Fitting an antibody to a cupin surface

How does a binder grip a surface where oily side chains lie among charged ones? This site on a cupin type-2 domain-containing protein from Bacillales mixes phenylalanines, leucines and prolines with lysines, glutamates and an arginine. Covering the nonpolar groups releases water, but any polar group buried along with them needs a new partner.

The target sequence is: MKKQKLTDFVEYNKERFTKHVIFNEGDSTVFVLNFEPGQSLPAHKHPGANVYLLVLQGQGVFSINQEQIDVVKDDVVFCPGDEEMAFTNNGKTNASLYVMLAKDGKNA

The starting antibody Fv is: VH: QVQLVQSGAEVKKPGSSVKVSCKASGYDFTYYQMNWVRQAPGQGLEWMGEIWPADGVAYYNEKFKAKATITADKSTSTAYMELSSLRSEDTAVYYCARQRGFFNDALDYWGQGTTVTVSS VL: DIQMTQSPSSLSASVGDRVTITCRASQDIYEELNWYQQKPGKAPKLLIYYAYKLESGVPSRFSGSGSGTDFTFTISSLQPEDIATYFCQQSYSGPYTFGGGTKVEIK

Predicted starting complex, target first:
């Protein structure tokens, strides 16, 4: 059994967004992504995994399969691993995302 | 299968430049960051920087920011690193290495290395 | 920058011996530490990621442990093919620095 404090993984960097792994247990990875205003997560996929995320603070816009989705604190998002996603902190304050990559259950 | 094949060894004069290539195959080039790592003769490994091929944005170790330019060409699945104003201390083996996952920063596949020798 | 102090810098052991290498970070890096093997004239090869996770195809005699600032890499029973230099690397915060390496030889 492991316990961590979320604030220990919230760190912002002027050069690029940060990512910090909280848990890497079994087939699941849990991490935090942290974005200063204007920083972006480029388009990508997560083959073999589903993405569950919570906006911990701040705001931004997701692009999921070319559709734009505005998010704010406490919004939750689900994205299958075979769908392309990107994120931009388009606001004036820092943003942080709590993310879980969970194996999609189709692969042993 | 994932392969990273680098361009051949280079012998260069001080003050010149060199561009090392890293051709990727066996995976979707745009979904994995590419990293560059230096190993001077008889020395350890130094992380130089990475590039996000999806948007072409590179991030550098400050030590190498004025020395190296990292780029990627999505159409050919090739990453490049150009070293400018070469000096003898730039003599090293330069590796490209793929990030294991978009959010898994371990370097799971490495190119064979490119030896750059700078001699007057 | 996060400094990674790796020890010993070299060691010599017999086939079948247990080999232990340590790596210490200058600050808390949690479990974001990787171990690589580099054989002479070859590129490094990833053995362990996230401090303890064995990369696919890596023999089970290799293991890693630790969190925070102190990390250990172990070869439970040294084999002749394990002659190499081993490097730790933190991947918590850029620049993603490596330890100085540990050269492992057969005595």
């Amino acid at each position: 059994m492991k316990k961590q404090k979320l604030t220990d993984f919230v760190e912002y960097n002027k050069e690029r967004f940060t990512k910090h792994v909280i848990f890497n247990e079994g087939d699941s990875t849990v991490f935090v992504l942290n974005f200063e205003p204007g920083q972006s997560l480029p388009a990508h996929k997560h083959p073999g995994a589903n993405v569950y995320l919570l906006v911990l603070q701040g705001q931004g816009v997701f692009s999921i399969n070319q559709e734009q989705i505005d998010v704010v604190k406490d919004d939750v998002v689900f994205c299958p691993g075979d769908e392309e996603m990107a994120f931009t902190n388009n606001g004036k304050t820092n943003a942080s995302l709590y993310v879980m990559l969970a194996k999609d259950g189709k692969n042993a | 299968q994932v392969q990273l094949v680098q361009s051949g060894a280079e012998v260069k004069k001080p003050g010149s430049s060199v561009k090392v290539s890293c051709k990727a195959s066996g995976y979707d080039f745009t979904y994995y960051q590419m990293n560059w790592v230096r190993q001077a003769p008889g020395q350890g490994l130094e992380w130089m920087g990475e590039i996000w091929p999806a948007d072409g944005v590179a991030y550098y170790n400050e030590k190498f920011k004025a020395k190296a330019t990292i780029t990627a060409d999505k159409s050919t699945s090739t990453a490049y690193m150009e070293l400018s104003s070469l000096r003898s201390e730039d003599t090293a083996v330069y590796y490209c290495a793929r990030q294991r996952g978009f959010f898994n920063d371990a370097l799971d596949y490495w190119g064979q290395g490119t030896t750059v020798t700078v001699s007057s | 920058d996060i400094q990674m102090t790796q020890s010993p810098s070299s060691l010599s052991a017999s086939v079948g011996d247990r080999v232990t290498i340590t790596c210490r970070a200058s600050q808390d890096i949690y479990e974001e530490l990787n171990w690589y093997q580099q054989k002479p004239g070859k590129a490094p090869k990833l053995l362990i990621y996230y401090a303890y996770k064995l990369e696919s195809g890596v023999p089970s005699r290799f293991s890693g442990s630790g969190s925070g600032t102190d990390f250990t890499f172990t070869i439970s029973s040294l084999q002749p093919e394990d002659i190499a230099t081993y490097f730790c690397q933190q991947s918590y915060s850029g620049p993603y620095t490596f330890g100085g390496g540990t050269k492992v030889e057969i005595k």

All structures and binding outcomes here are computed predictions, and none comes from a laboratory measurement. Antibody residues are marked HC or LC for the heavy or light chain and are numbered sequentially along each, rather than by an antibody scheme. Unmarked residues belong to the target. Each round alters the running best, which at first is the starting design.

What happens when LC E32→D shortens an acid in CDR-L1? Binding is predicted to stay about the same, and the swap is dropped. The glutamate rests against V21 and hydrogen bonds to its backbone, whereas aspartate hardly reaches it. A new hydrogen bond from LC Y52 to E25 may make up the difference.

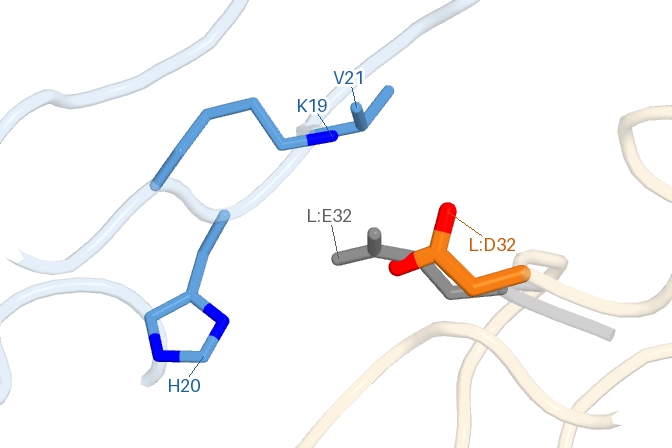
LC E32→D beside target K19, H20 and V21, with the old side chain gray, the new one orange and target residues blue. These views use one predicted model apiece and draw its polar contacts as dashes; the text counts only contacts that most of the models share.

What does removing a hydroxyl from CDR-H2 with HC Y59→F do? The swap is predicted to strengthen binding and becomes the running best. Tyrosine lies against E15 and R16, while phenylalanine keeps R16 and settles onto F17 and P42. A ring with no polar tip plausibly sits more easily on these nonpolar loop residues. Other contacts shift too: HC W52 gains L41, and HC Y31 trades H44 and E84 for P47.

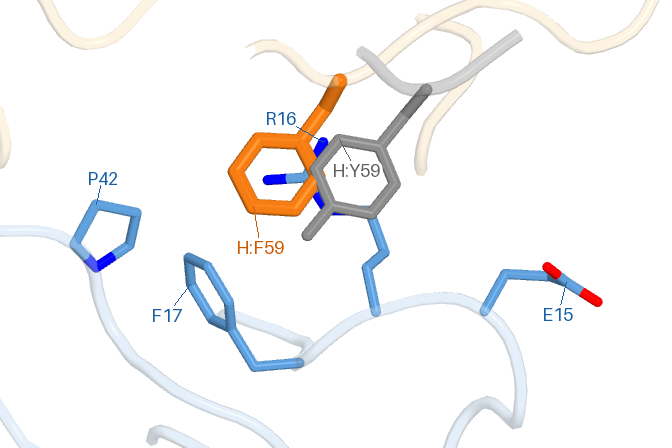
HC Y59→F with target E15, R16, F17 and P42.

How does the design respond to HC F59→Y together with HC F103→W in CDR-H3? The pair is expected to reduce affinity, so neither is kept. The restored tyrosine holds R16 but leaves F17 and P42. HC F103 lies on T29 and L101 in the running best, and tryptophan adds F31 to these. The lost ring packing is a possible cause, though the two swaps cannot be separated here.

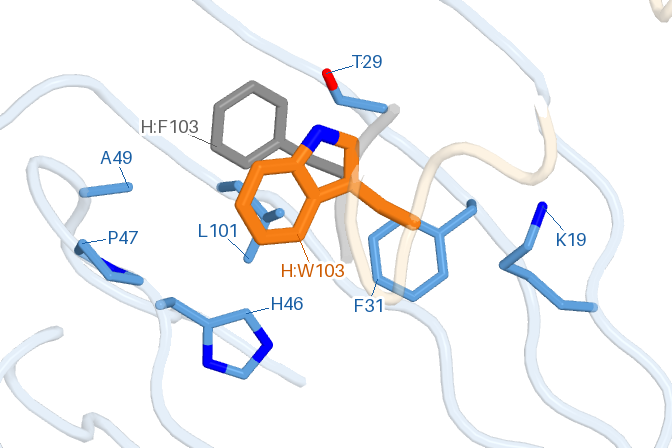
HC F103→W with target K19, T29, F31, H46, P47, A49 and L101.

What about HC Y31→D in CDR-H1 combined with HC D55→A in CDR-H2? Together they are expected to enhance affinity, and both join the running best. At HC 31, aspartate stays on P47 but gives up the tyrosine's packing and hydrogen bond with K45. At HC 55, alanine keeps P42 and A43 while losing a hydrogen bond to the A43 backbone. Farther off, HC K65 forms a salt bridge with E15. A methyl may suit proline and alanine better than a carboxylate that must shed water, but the credit belongs to the pair.

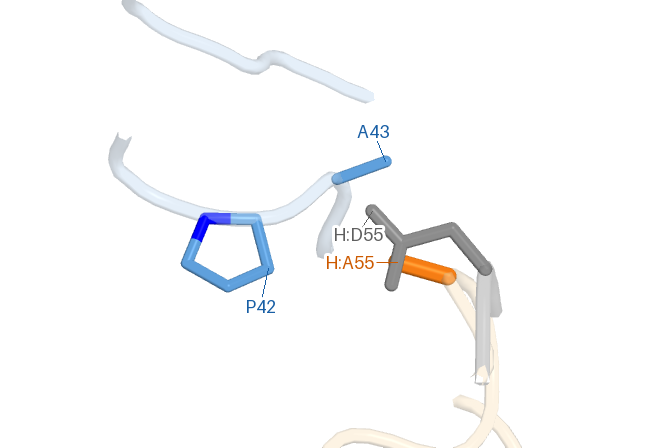
HC D55→A with target P42 and A43.

Suppose HC E50→T in CDR-H2 comes with LC Y92→R in CDR-L3: what follows? Binding is predicted to weaken, and both are discarded. Threonine cannot replace the glutamate's salt bridge to R16. The new arginine still leans on H20, but the hydrogen bond from its own backbone to that histidine disappears, as does the HC K65 bridge to E15. Both swaps make the binder more positive, which may be unwelcome near R16, though either could be responsible.

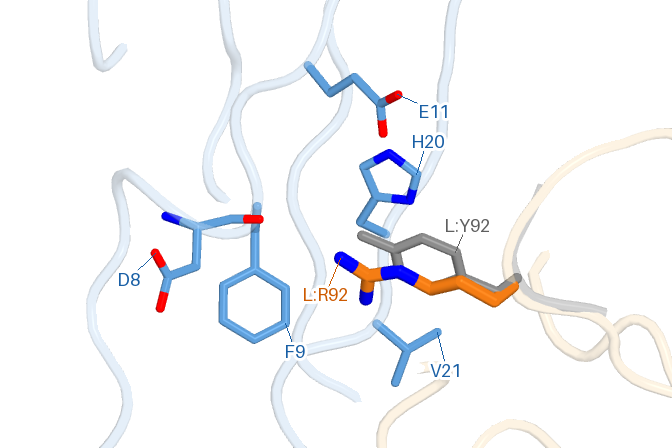
LC Y92→R with target D8, F9, E11, H20 and V21.

What comes of pairing HC F103→W with LC G94→A in CDR-L3? No real change in affinity is expected, so the running best stands. By now HC F103 sits against A49, L101 and K103, with its backbone hydrogen bonded to N24 and T29. Tryptophan adds A102 and loses the T29 bond. The alanine reaches R16, where glycine has no lasting contact, yet the extra packing brings no net gain.

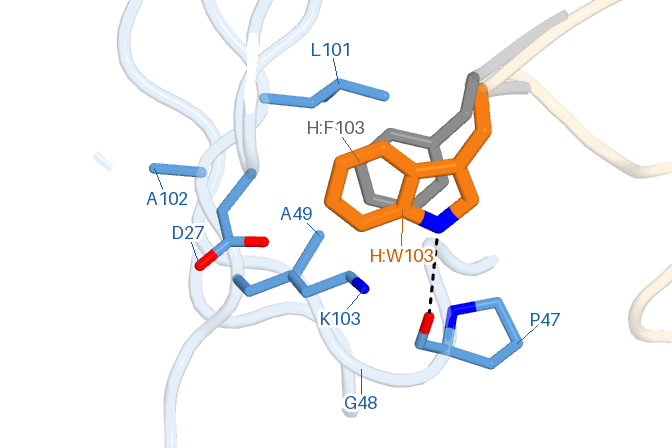
HC F103→W with target D27, P47, G48, A49, L101, A102 and K103.

How does HC F59→Y fare alongside HC R100→D, a charge reversal in CDR-H3? Predicted binding is essentially unchanged, and neither is adopted. Neither residue at HC 100 engages the target steadily. This time tyrosine at HC 59 retains R16, F17 and P42. The hydroxyl therefore need not prevent that packing, and what seems to matter is whether the ring lies on the patch.

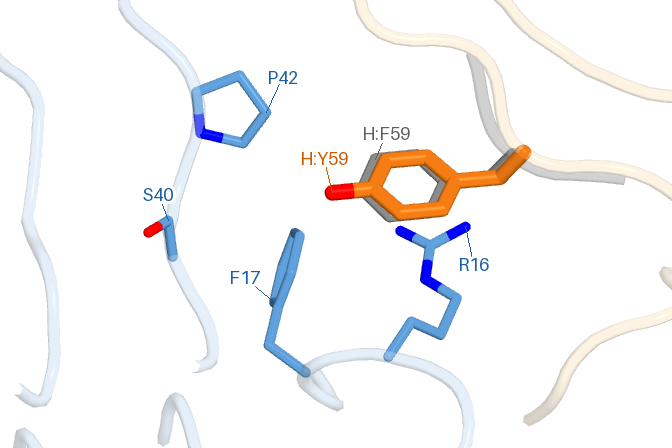
HC F59→Y with target R16, F17, S40 and P42.

What if CDR-H2 takes both HC W52→R and HC A54→F? The combination is predicted to weaken binding greatly and is rejected. The variant has no reliable modelled placement on the target, so its contacts are unknown. Beforehand, the tryptophan spans F17, L41, P42 and H44, and the alanine only grazes A43 and E84. A charge on that largely nonpolar patch could be costly, and so could crowding from the added ring.

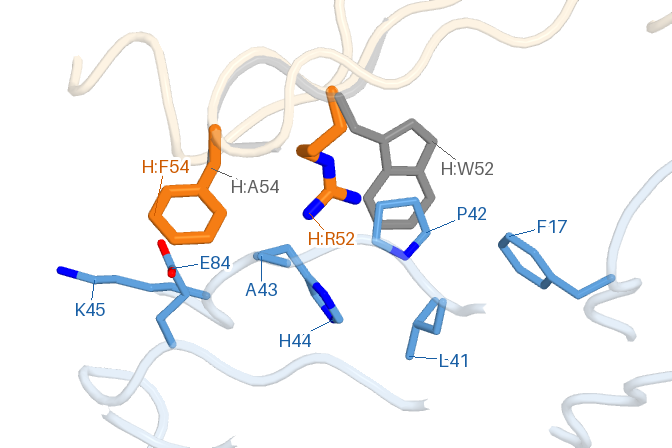
HC W52→R and HC A54→F laid onto the earlier design's pose, with target F17, L41, P42, A43, H44, K45 and E84.

What is the effect of HC D31→Q alone? It is expected to reduce affinity, so aspartate stays. Both side chains touch P47, and the contacts do not explain the difference. A negative charge may help in the neighbourhood of K45, but no salt bridge is seen to support that idea.

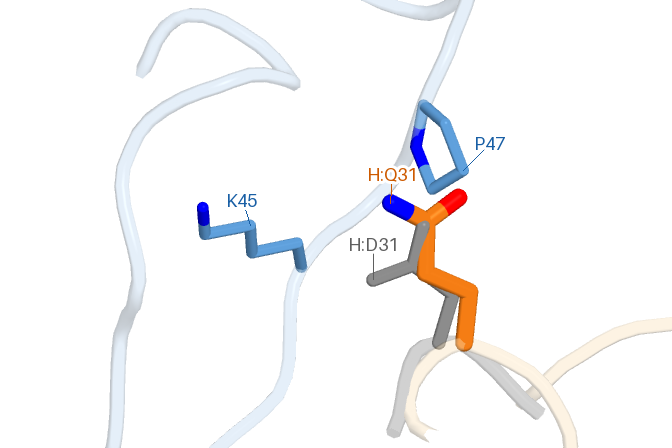
HC D31→Q with target K45 and P47.

And HC F103→W by itself? Binding is predicted to hold level, and the swap is left out. Tryptophan covers A49, L101 and K103 just as phenylalanine does, keeping the backbone bond to N24 but not the one to T29. The larger ring apparently fits without adding anything. This casts suspicion on the tyrosine in round 3, although the running best was different then.

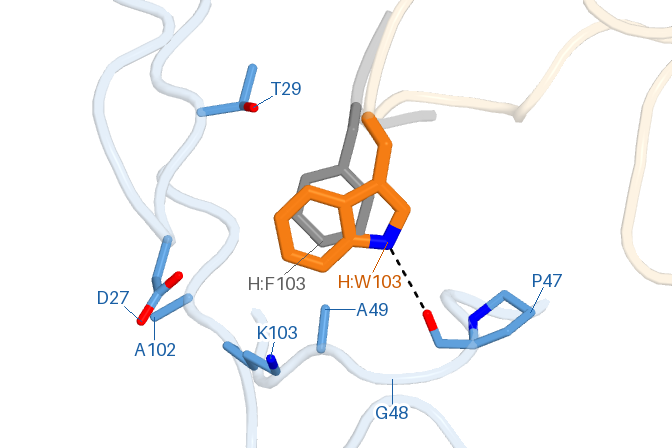
HC F103→W with target D27, T29, P47, G48, A49, A102 and K103.

Does it matter if HC M34→I in CDR-H1 accompanies HC F103→W? Expected affinity stays much the same, and so does the running best. Neither residue at HC 34 has a stable contact with the target. The tryptophan keeps the earlier packing, adds A102, and exchanges the bonds to N24 and T29 for one to the P47 backbone. This part of the loop seems able to change polar partners at little cost.

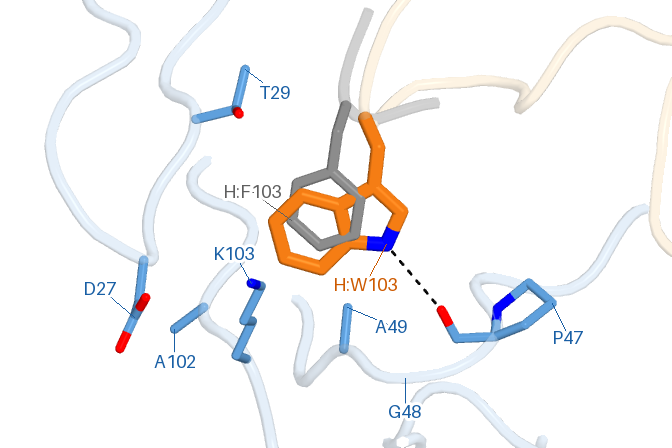
HC F103→W, made together with HC M34→I, with target D27, T29, P47, G48, A49, A102 and K103.

Where does HC F59→S lead? A large reduction in affinity is expected, and phenylalanine is retained. Serine is too short for F17 and P42 and only brushes R16, and the HC K65 bridge to E15 also goes. New hydrogen bonds from LC Y50, LC Y52 and LC Y96 do not compensate, which suggests that the ring's packing is worth more.

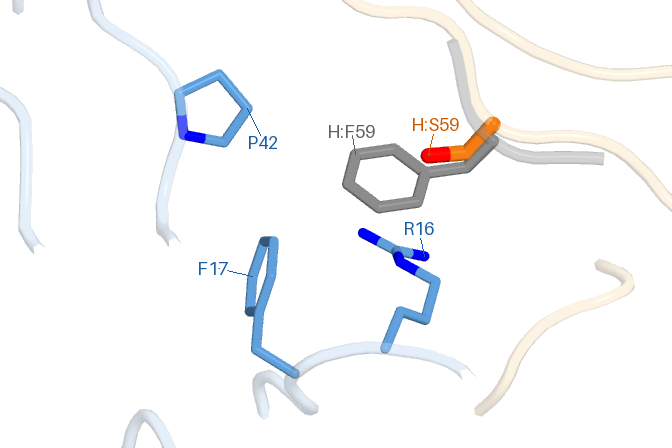
HC F59→S with target R16, F17 and P42.

How do HC W52→M and LC Y30→N, in CDR-L1, act together? They are predicted to weaken binding, and both are set aside. Methionine holds F17 and P42 but misses L41 and H44, while HC A55 slips off A43 and HC V57 off P42. The asparagine stays on F9, as the tyrosine does, and adds a hydrogen bond to the V21 backbone. Thinner packing by CDR-H2 is a plausible cause, though the light-chain swap may contribute.

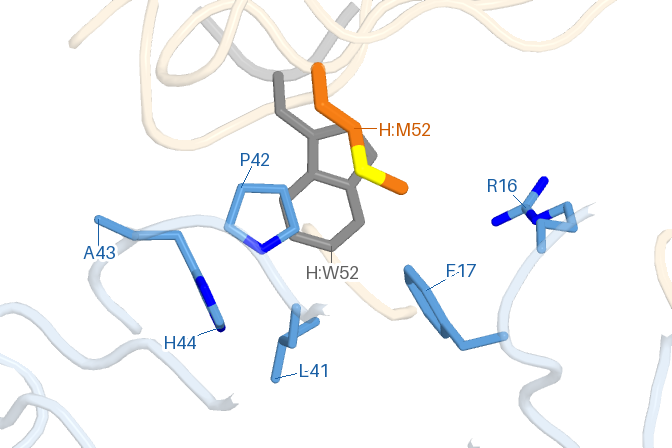
HC W52→M with target R16, F17, L41, P42, A43 and H44.

What does HC F102→W do in CDR-H3? It leaves predicted binding about where it was and is not carried forward. The phenylalanine nestles among K19, F31, L33, L41, H46 and L101, a pocket much like the one HC F103 occupies in the starting design. Tryptophan keeps only H46 and L101, plus the bond from its backbone to K19. The contacts do not show why losing so much packing costs so little.

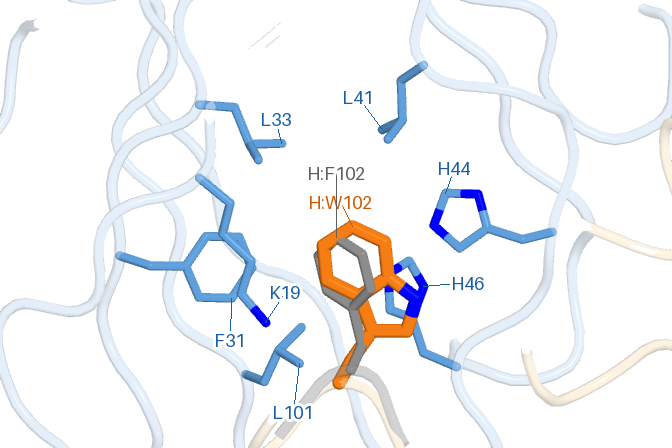
HC F102→W with target K19, F31, L33, L41, H44, H46 and L101.

What happens with an acid in place of a ring, HC F59→E? The swap is predicted to weaken binding sharply and is turned down. Glutamate does form a salt bridge with R16, but it abandons F17 and P42, and HC K65 parts from E15. As with serine, the likely cost is the uncovered nonpolar patch, which an ion pair competing with water does not repay.

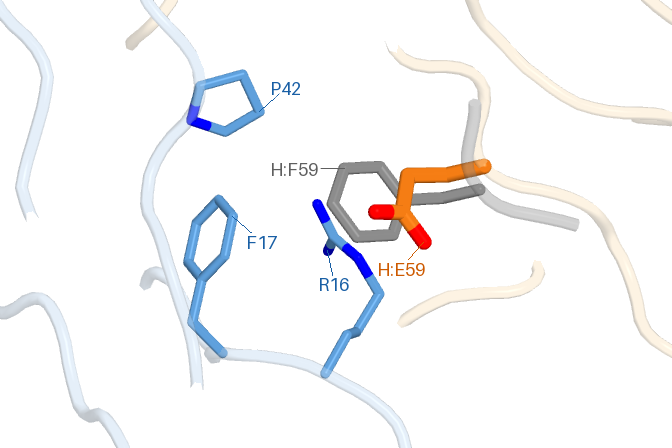
HC F59→E with target R16, F17 and P42.

How does a smaller, polar ring behave in HC F102→H? Affinity is expected to be about equal, so phenylalanine remains. Histidine leaves the nonpolar side of the pocket to lie on H46 and P47, hydrogen bonding to the P47 backbone, while HC F103 picks up S28. The loop may simply have several comparable ways to rest here.

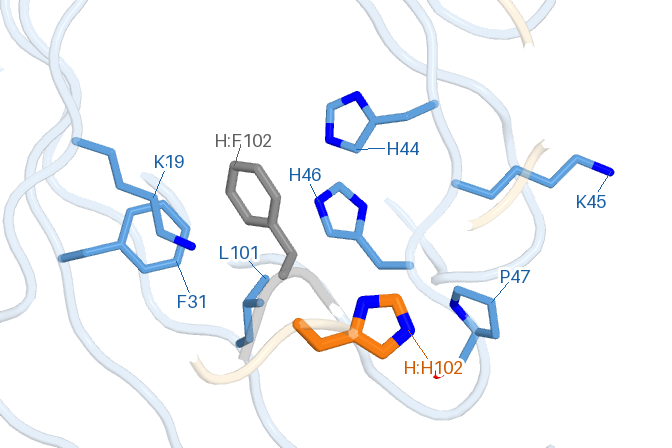
HC F102→H with target K19, F31, H44, K45, H46, P47 and L101.

What about a flexible side chain, through HC F103→M? No appreciable shift in binding is predicted, and the running best is unchanged. Methionine preserves the backbone bonds to N24 and T29 and the packing on A49 and L101, losing only K103. A nonpolar side chain seems sufficient here, aromatic or not.

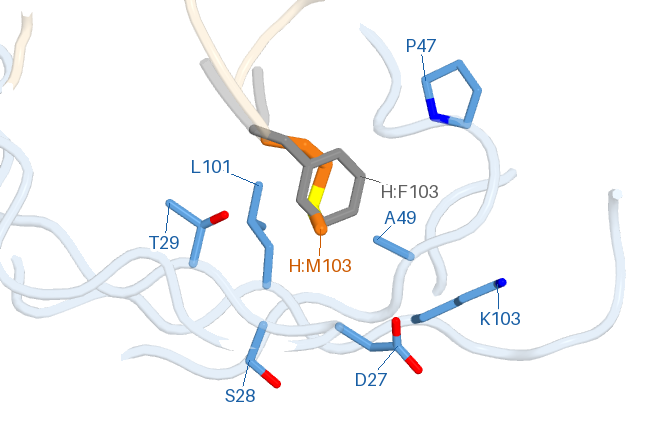
HC F103→M with target D27, S28, T29, P47, A49, L101 and K103.

What does the branched side chain of HC F102→L bring? Expected affinity is again about the same, and the swap is not kept. Leucine touches only L101, but HC F103 takes up K19 and F31, including a bond from its backbone to K19. The neighbours may be covering for each other. The HC K65 bridge to E15 is also lost, so that bridge appears dispensable.

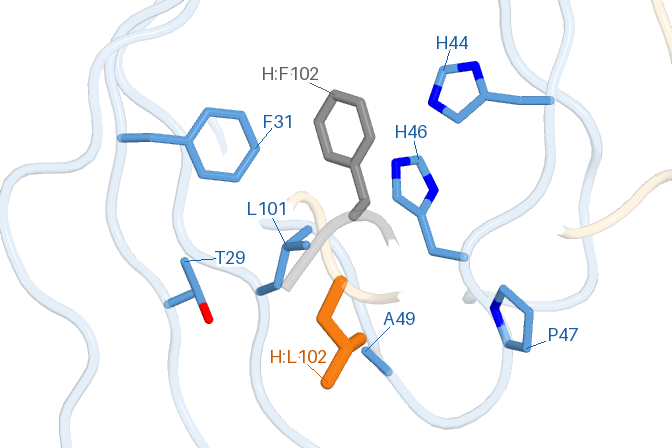
HC F102→L with target T29, F31, H44, H46, P47, A49 and L101.

The overall best is the design from round 4, carrying HC Y31→D, HC D55→A and HC Y59→F. Together these swaps are predicted to strengthen binding greatly over the start, and the interface is modelled with confidence.

Its sequence is: VH: QVQLVQSGAEVKKPGSSVKVSCKASGYDFTDYQMNWVRQAPGQGLEWMGEIWPAAGVAFYNEKFKAKATITADKSTSTAYMELSSLRSEDTAVYYCARQRGFFNDALDYWGQGTTVTVSS VL: DIQMTQSPSSLSASVGDRVTITCRASQDIYEELNWYQQKPGKAPKLLIYYAYKLESGVPSRFSGSGSGTDFTFTISSLQPEDIATYFCQQSYSGPYTFGGGTKVEIK

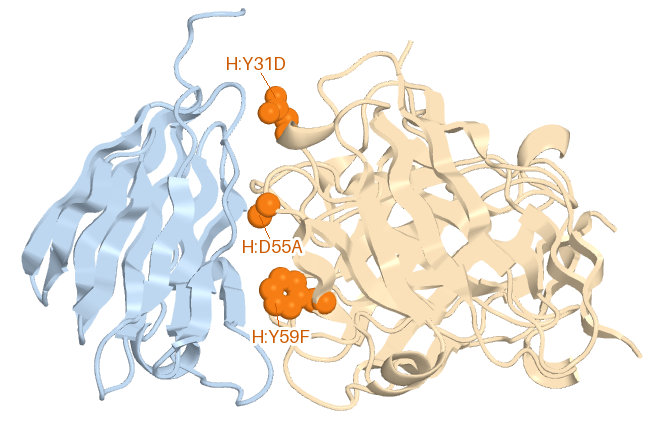
The whole final complex, with the target pale blue, the binder pale orange and the side chains that differ from the start as orange spheres.

So what does this target want? Above all, the predictions favor aromatic cover for F17 and P42. Phenylalanine is the preferred choice at HC 59, tyrosine is less dependable, and serine or glutamate should be avoided. They also favor tryptophan at HC 52, reaching on to L41 and H44, although its replacements were only tried in pairs. Nearby, they favor aspartate over glutamine at HC 31, accompanied by alanine at HC 55.

HC 102 and HC 103 cover the region around F31, A49 and L101, where the predictions accept varied medium or large uncharged side chains and none improves on phenylalanine. Around this core, HC E50 pairs with R16 and HC D105 with K19, while the light chain lines F9, H20, V21 and N24. The predictions favor keeping HC E50 with LC Y92, avoiding arginine at HC 52 combined with bulk at HC 54, and preserving the CDR-H2 packing ahead of adding hydrogen bonds or salt bridges.